# A nanobody against a Bacteroidota acyl-CoA thioester hydrolase

The target is an acyl-CoA thioester hydrolase from Bacteroidota.

Target sequence: MSAVFKSKVPIQVRFNDVDIIGHVSNTVYLNYYDAGKMDYFDQVIPEIDFSGLAVVGASIKIDYLKPIFMRYNIYVETRISVLGNKSFTMEHLLINSDNGDLLSTCTAVVVCFDIKAQTSCVIPDDWRKRIIEFEGEQLIIK

Starting nanobody, numbered sequentially rather than by an antibody scheme: QVQLVESGGGLVQVGGSLRLSCVVSGSNFRISAIGWYRQAPGKRREMVADITSRGTAIYAGSVKGRFTISRDNAKKTSYLQMNNVKPEDTGVYYCRLSSGKEYWGQGTQVTVSS

Folding the sequences together gives this model.
């Protein structure tokens, strides 16, 4: 894929991440992708924590391509690929920074959520504008 | 037109230091990621360092602790400070800009001699 990623965050593999077989447990990958998601919003929508709105996961698909061992240097790349009315699709790559190996991929659908009303809501116009500016022509808008 | 111009390459002794610069024009540099890759003879191009628009840096393990990537958004410039260089750091260093698509500079040669 020729997708462009502009959000990147280093991930520290911790002792407790590694299972008895000696590689990172599959469930821990969710934590790595959550770190990528949080870093993305810190960069693109830094005021999200003060908005009264949240983003909640609707679905997630993770492909486990290569095992991760404790001394790996890894990072997550994150982008929004599809911008919908109430939801957007996030794409993540988990990469070994030493050799460029693609270790895992993740596609997640995330929904804008009104904390007070306890329901999904339309993505605010200012969020949409920031995402469009950041992702550029590769963004699919629905 | 997006253009990337690397400079600062040359001959450096083992254990020495060198600073590379990449000047970017024709892009929205502020929201772009910029990085440095290198290619040694007979090897494929590999990532050395990358830095996001807000300043988060990623390093290859082979250069971590010795190289520092930085950026100056006002000058639309990225710097790669190479300290304690080793013979395996020899190669052509390319600047890569991640914007609407990926753009590459022409490369600058770094040669580490004993």
């Amino acid at each position: 894929m020729s997708a462009v990623f502009k959000s990147k965050v280093p991930i520290q593999v911790r002792f407790n991440d590694v299972d008895i077989i000696g590689h990172v447990s599959n469930t821990v990958y969710l934590n790595y992708y959550d770190a990528g998601k949080m870093d993305y919003f810190d960069q693109v929508i830094p005021e999200i924590d003060f908005s009264g709105l949240a983003v909640v996961g609707a679905s997630i698909k993770i492909d486990y391509l290569k095992p991760i061992f404790m001394r790996y240097n890894i990072y997550v790349e994150t982008r929004i690929s599809v911008l919908g009315n109430k939801s957007f699709t996030m794409e993540h790559l988990l990469i070994n920074s030493d050799n460029g190996d693609l270790l895992s991929t993740c596609t997640a659908v995330v929904v804008c959520f009104d904390i007070k009303a306890q329901t999904s809501c339309v993505i605010p116009d200012d969020w949409r504008k920031r995402i469009i500016e950041f992702e550029g022509e590769q963004l699919i808008i629905k | 037109q997006v253009q990337l111009v690397e400079s600062g390459g040359g001959l450096v002794q083992v254990g020495g230091s060198l600073r590379l610069s990449c000047v970017v024009s024709g892009s929205n540099f502020r929201i772009s990621a910029i990085g440095w890759y290198r290619q040694a003879p007979g090897k494929r191009r590999e990532m050395v360092a990358d830095i996001t628009s807000r300043g988060t840096a990623i390093y290859a393990g082979s250069v971590k602790g010795r190289f520092t990537i930085s950026r100056d958004n006002a000058k639309k410039t990225s710097y790669l400070q190479m300290n304690n260089v080793k013979p395996e750091d020899t190669g052509v260093y390319y600047c890569r800009l991640s914007s609407g698509k990926e753009y590459w500079g022409q490369g600058t040669q770094v040669t580490v001699s004993s």

All structures and effects described here come from prediction, not measurement, and real binding may differ.

## D50S and R54K

Together, D50S and R54K seem to diminish predicted affinity sharply. In the parent sequence, both CDR2 residues form salt bridges: D50 with target K8, and R54 with target D39, while also resting against target Q43. Serine removes one charge, and lysine keeps the other but lacks arginine's broad guanidinium group. The mutant cannot be placed reliably on the target, and either replacement could be responsible.

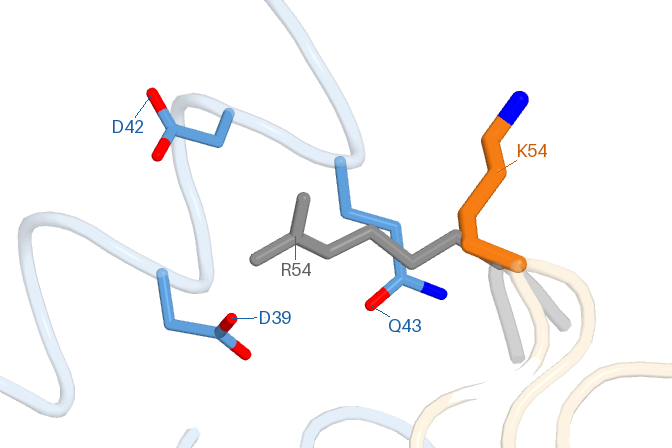
R54K is shown near target D39, D42 and Q43, with the mutant laid onto the parent's pose, the old side chain gray, the new one orange and target residues blue. Throughout, dashed lines are the polar contacts of just the one model drawn; the text counts only contacts that most of the models share.

## I31L and S99G

Carrying I31L and S99G, the modelled complex appears more stable than that of the parent sequence. In CDR1, I31 lies against target E133 and F134 and makes a backbone hydrogen bond to target K6; L31 retains only the E133 contact. In CDR3, position 99 grazes target V4 and K6 both before and after. These contacts do not explain the gain. Both replacements enter the parent sequence.

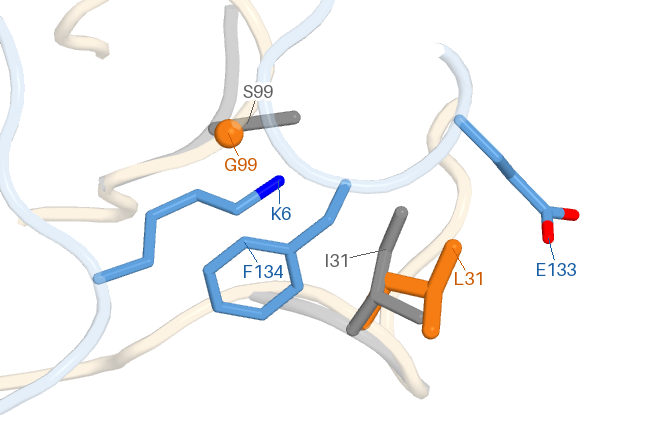
I31L and S99G are shown with target K6, E133 and F134.

## R54Y and I58Q

For R54Y with I58Q, the prediction is much poorer binding. Tyrosine cannot reproduce the salt bridge from R54 to target D39. Glutamine puts a polar amide where I58, also in CDR2, nestles against target K8, V9, P10 and Y75, a surface that plausibly favors a hydrocarbon side chain. No dependable pose emerges, and the two effects cannot be separated.

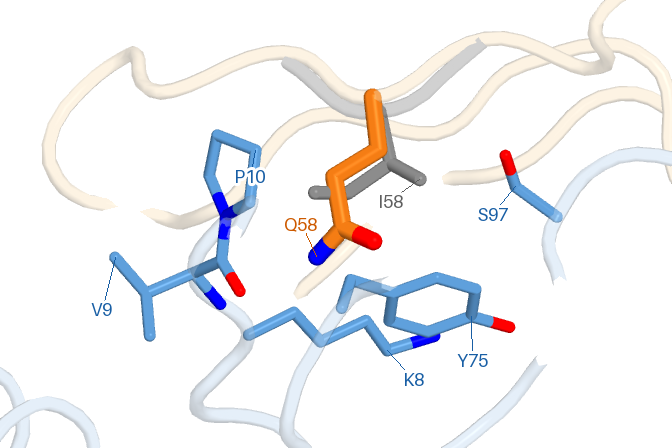
I58Q is shown near target K8, V9, P10, Y75 and S97, with the mutant laid onto the parent's pose.

## S98Q

According to the model, S98Q probably boosts affinity for the target. The short serine in CDR3 only brushes target V4, F5 and K6. Glutamine reaches farther, lying against V4 and hydrogen bonding to target K8. Its length and neutral amide, which can accept a hydrogen bond from lysine, likely account for the gain. Q98 is carried forward.

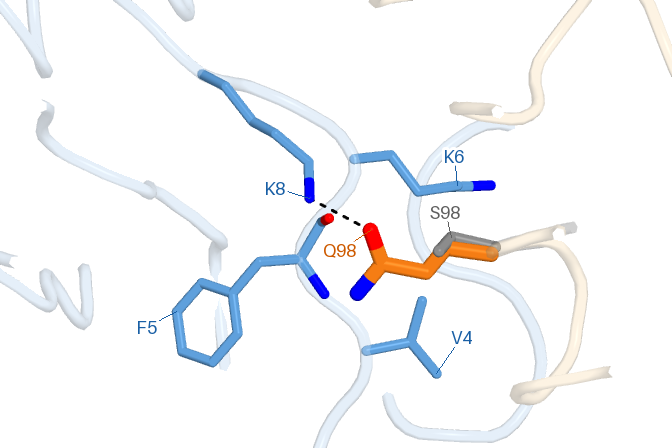
S98Q is shown with target V4, F5, K6 and K8.

## S53L

Relative to the parent sequence, the computed outcome for S53L is a large loss. The CDR2 serine hydrogen bonds to target Q43. Leucine gives up that bond and meets target F134 instead, while binder L31 gains a backbone hydrogen bond to target K6. The new contacts do not compensate, perhaps because the loop accommodates a bulky side chain poorly here. S53 stays.

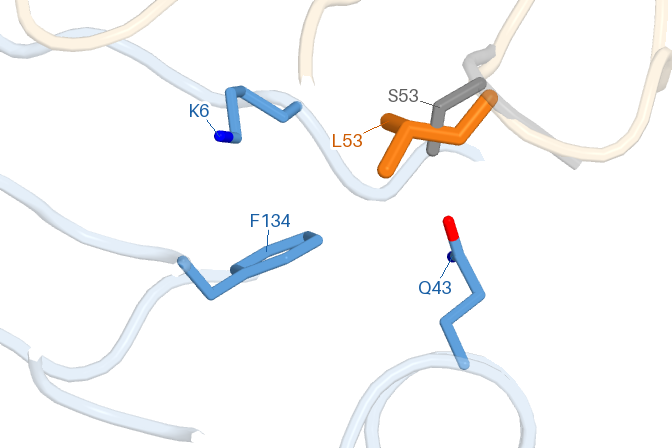
S53L is shown with target K6, Q43 and F134.

## T52M and K101T

The mutant with T52M and K101T is predicted to fall far short of the parent sequence. T52 in CDR2 rests against target K8, and methionine extends that contact to target S7. In CDR3, K101 skims target V4, and threonine skims M1 as well. Binder L31 again gains the backbone bond to target K6. The contacts offer no clear cause for the loss, and neither replacement is kept.

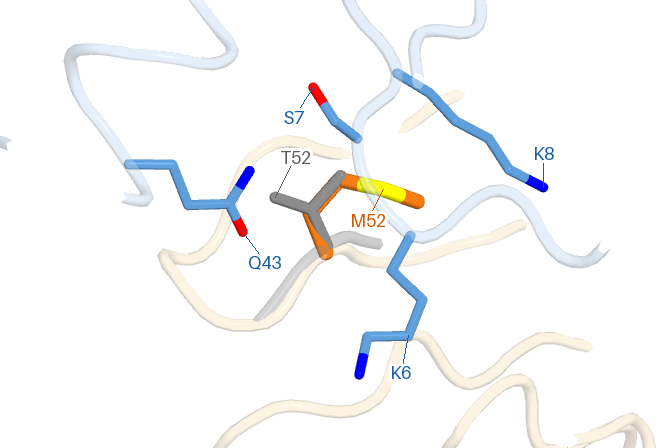
T52M is shown with target K6, S7, K8 and Q43.

## L31R and G100R

L31R and G100R together seem to weaken modelled affinity greatly. R31 turns a packing contact with target E133 into a salt bridge and makes the backbone bond to target K6. In CDR3, G100 only grazes target V4, whereas R100 lies against target E137 and pairs with its charge. Binder Q98 also gains a hydrogen bond to the backbone of target F5.

The added bonds leave the loss unexplained. In general, exposed salt bridges can repay little of the cost of desolvating and ordering long side chains.

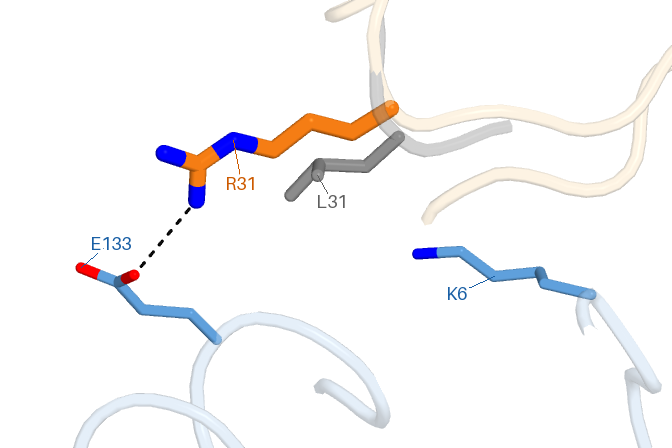
L31R is shown with target K6 and E133.

## I58Y and Q98R

With I58Y and Q98R, the predicted complex appears far less stable than the parent's, and its arrangement is uncertain. Tyrosine may be too large for the site that I58 occupies against target K8, V9, P10 and Y75. Arginine replaces the amide that hydrogen bonds to K8 with a positive charge, which could repel that lysine. Either might be enough.

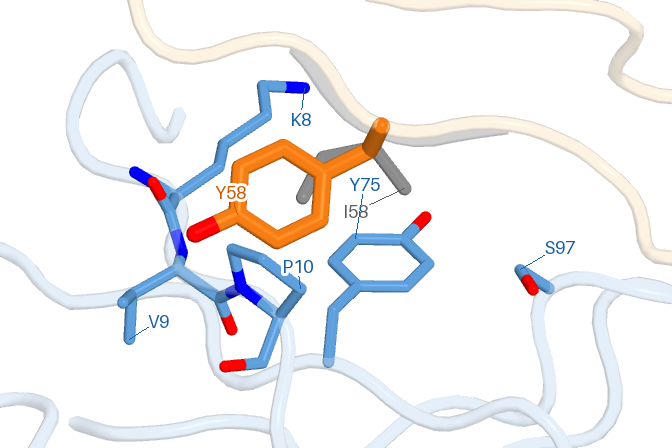
I58Y is shown near target K8, V9, P10, Y75 and S97, with the mutant laid onto the parent's pose.

## Q98V and G100S

Much poorer binding is expected from Q98V with G100S. Valine keeps the contact with target V4 and adds K6, but cannot hydrogen bond to target K8. S100 makes only glancing contacts, with target V4 and E135 through Q138, and binder L31 gains its backbone bond to K6. Losing the glutamine amide is a plausible cause, although replacing glycine may also constrain CDR3.

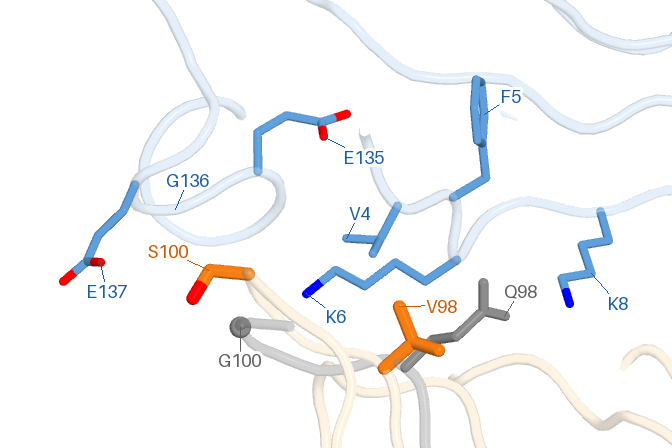
Q98V and G100S are shown with target V4, F5, K6, K8, E135, G136 and E137.

## S53G and A57T

In the model, S53G with A57T probably raises affinity. Glycine gives up the serine's hydrogen bond and remains only lightly in touch with target Q43. Position 57, also in CDR2, is at the fringe of target P10 as either alanine or threonine. No new contact explains the gain, though glycine may let the loop settle more comfortably. The bond to Q43 appears dispensable, which points to bulk as the trouble with S53L. Both replacements join the parent sequence.

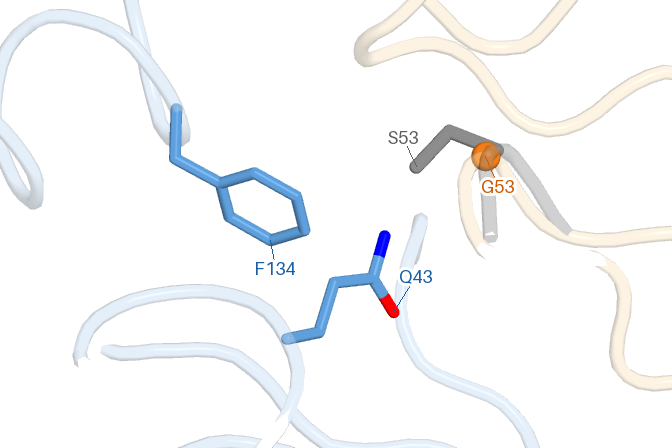
S53G is shown with target Q43 and F134.

## D50G and Y59W

Against the parent sequence, D50G with Y59W gives a large predicted loss. The nanobody adopts a different pose, in which G50 merely brushes target F50 and W59 has no consistent partner. Gone are the salt bridge from D50 to target K8 and the backbone hydrogen bond from Y59, in CDR2, to target S97. Both mutants lacking D50 lose the original pose, suggesting that its charge anchors the interface, though neither changes it alone.

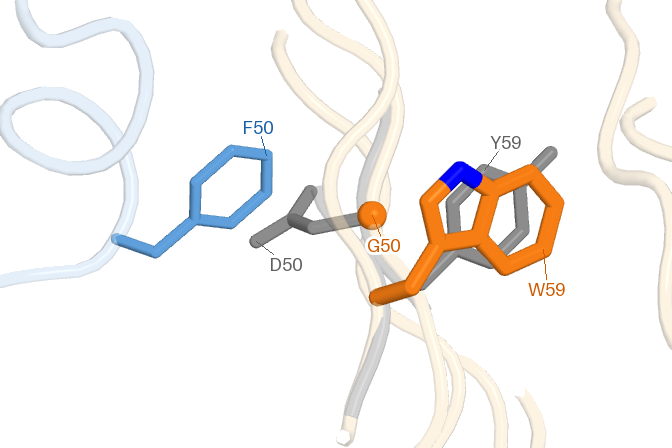
D50G and Y59W are shown with target F50, with the parent nanobody laid onto the new pose.

## T57I and R96I

The mutant carrying T57I and R96I is computed to perform far below the parent sequence. Position 57 still only grazes target P10. R96 in CDR3 sits close to the like charge of target K8, so removing it might seem helpful. Yet I96 finds no lasting contact, and binder I58 loses its contact with K8. The arginine may support the surrounding structure, but an effect of T57I cannot be excluded.

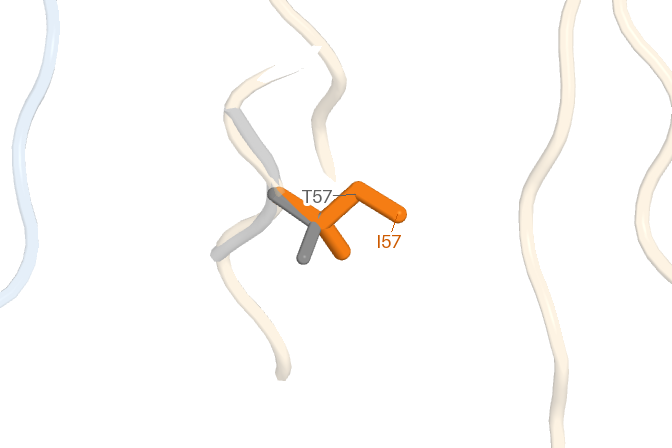
T57I is shown with no target residue near enough to be drawn.

## L31N and Q98V

L31N with Q98V seems to reduce predicted affinity severely. In the current parent, L31 lies against both target E133 and F134. Asparagine trades this packing for a hydrogen bond to E133 and the backbone bond to target K6. V98 again contacts target V4 and K6 without bonding to K8, and binder E102 comes to rest against V4.

Both V98 mutants fare badly, consistent with a need for the amide. Likewise, both polar replacements at position 31 occur in poor mutants, hinting that a hydrophobic residue suits it better.

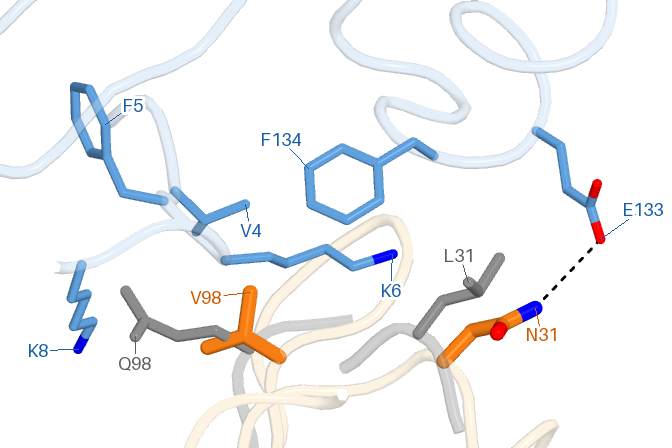
L31N and Q98V are shown with target V4, F5, K6, K8, E133 and F134.

## N28L and G53R

Bearing N28L and G53R, the modelled complex appears far less stable than the parent's and has no well-defined pose. N28 in CDR1 has only slight contact with target E133, as G53 does with target Q43, so little direct interaction is at stake. Crowding by arginine at position 53 would agree with the leucine result, although N28L may contribute.

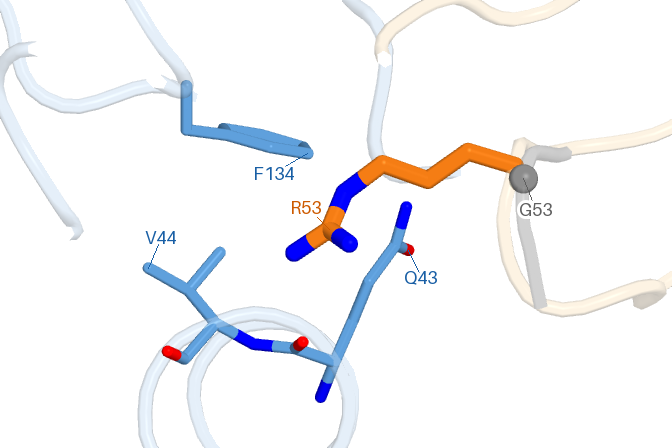
G53R is shown near target Q43, V44 and F134, with the mutant laid onto the parent's pose.

## N28P and T52N

The prediction for N28P with T52N is poorer binding. P28 loses the faint contact with target E133. Where T52 rests against target K8, asparagine hydrogen bonds to the K8 backbone and to target D39, and lies against target Q43. These bonds bring no net benefit, possibly because proline restricts CDR1 or because threonine fits its site better.

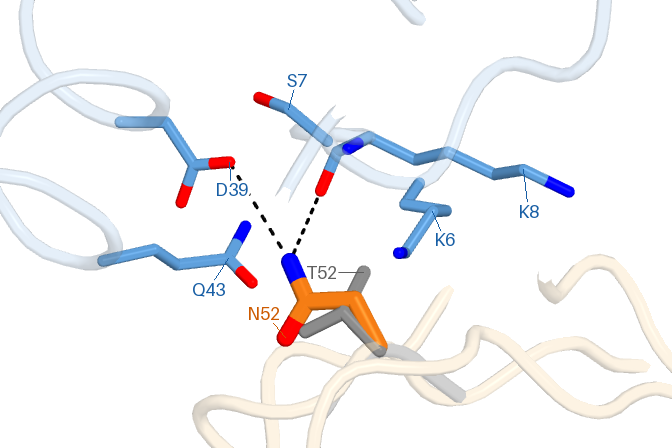
T52N is shown with target K6, S7, K8, D39 and Q43.

## N28R and R54Y

N28R with R54Y probably lowers affinity greatly, according to the model, which finds no reliable pose. N28 is peripheral to target E133, but R54 now forms salt bridges with both target D39 and D42 while lying against Q43. Neutral tyrosine cannot complement this acidic pair. Every mutant lacking R54 loses a defined pose, suggesting a central role, although each has a second replacement.

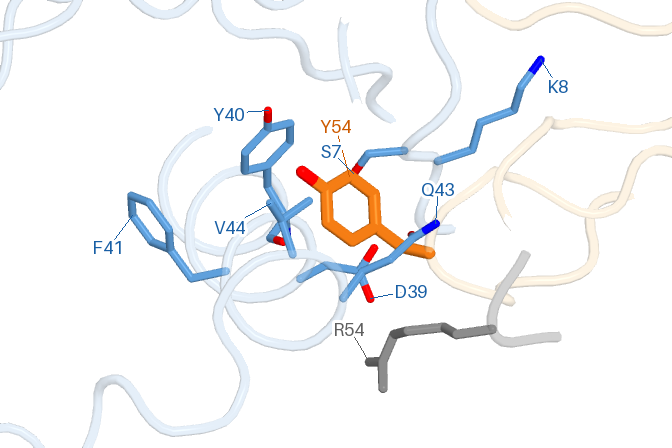
R54Y is shown near target S7, K8, D39, Y40, F41, Q43 and V44, with the mutant laid onto the parent's pose.

## The resulting design

The best design carries I31L, S53G, A57T, S98Q and S99G. It is predicted to bind far better than the starting nanobody, with a confidently modelled interface.

Final sequence: QVQLVESGGGLVQVGGSLRLSCVVSGSNFRLSAIGWYRQAPGKRREMVADITGRGTTIYAGSVKGRFTISRDNAKKTSYLQMNNVKPEDTGVYYCRLQGGKEYWGQGTQVTVSS

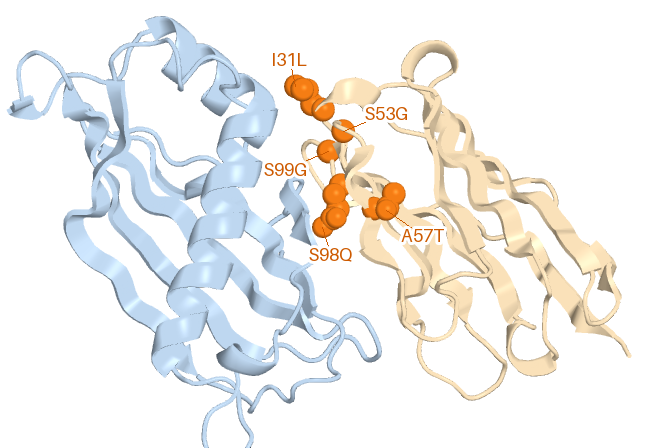
The final complex is shown with the target pale blue, the nanobody pale orange and the side chains that differ from the start as orange spheres.

## What the target asks of a binder

The predictions favor an interface built around target K8. The binder meets it with an acidic side chain at position 50, a compact threonine at 52 and a long, neutral hydrogen bond acceptor at 98. On the target's helices, D39 and D42 favor arginine at binder position 54, and E133 and F134 appear to suit leucine at 31.

A medium-sized aliphatic residue at binder position 58 covers target V9, P10 and Y75. Nearby, the backbones of binder Y59 and G61 bond to target S97 and D98, while binder M47 rests against S97 and A33 against target K6. Position 53 is best kept very small.

The predictions discourage bulk at 53, loss of charge at 50 or 54, and polar replacements at 31 or 58. They also give no support for removing R96 merely because it lies near a like charge. Only S98Q and S53L are tested alone, so the other preferences are less certain. Extra hydrogen bonds and salt bridges appear in several poorer mutants, and do not by themselves signal better predicted binding.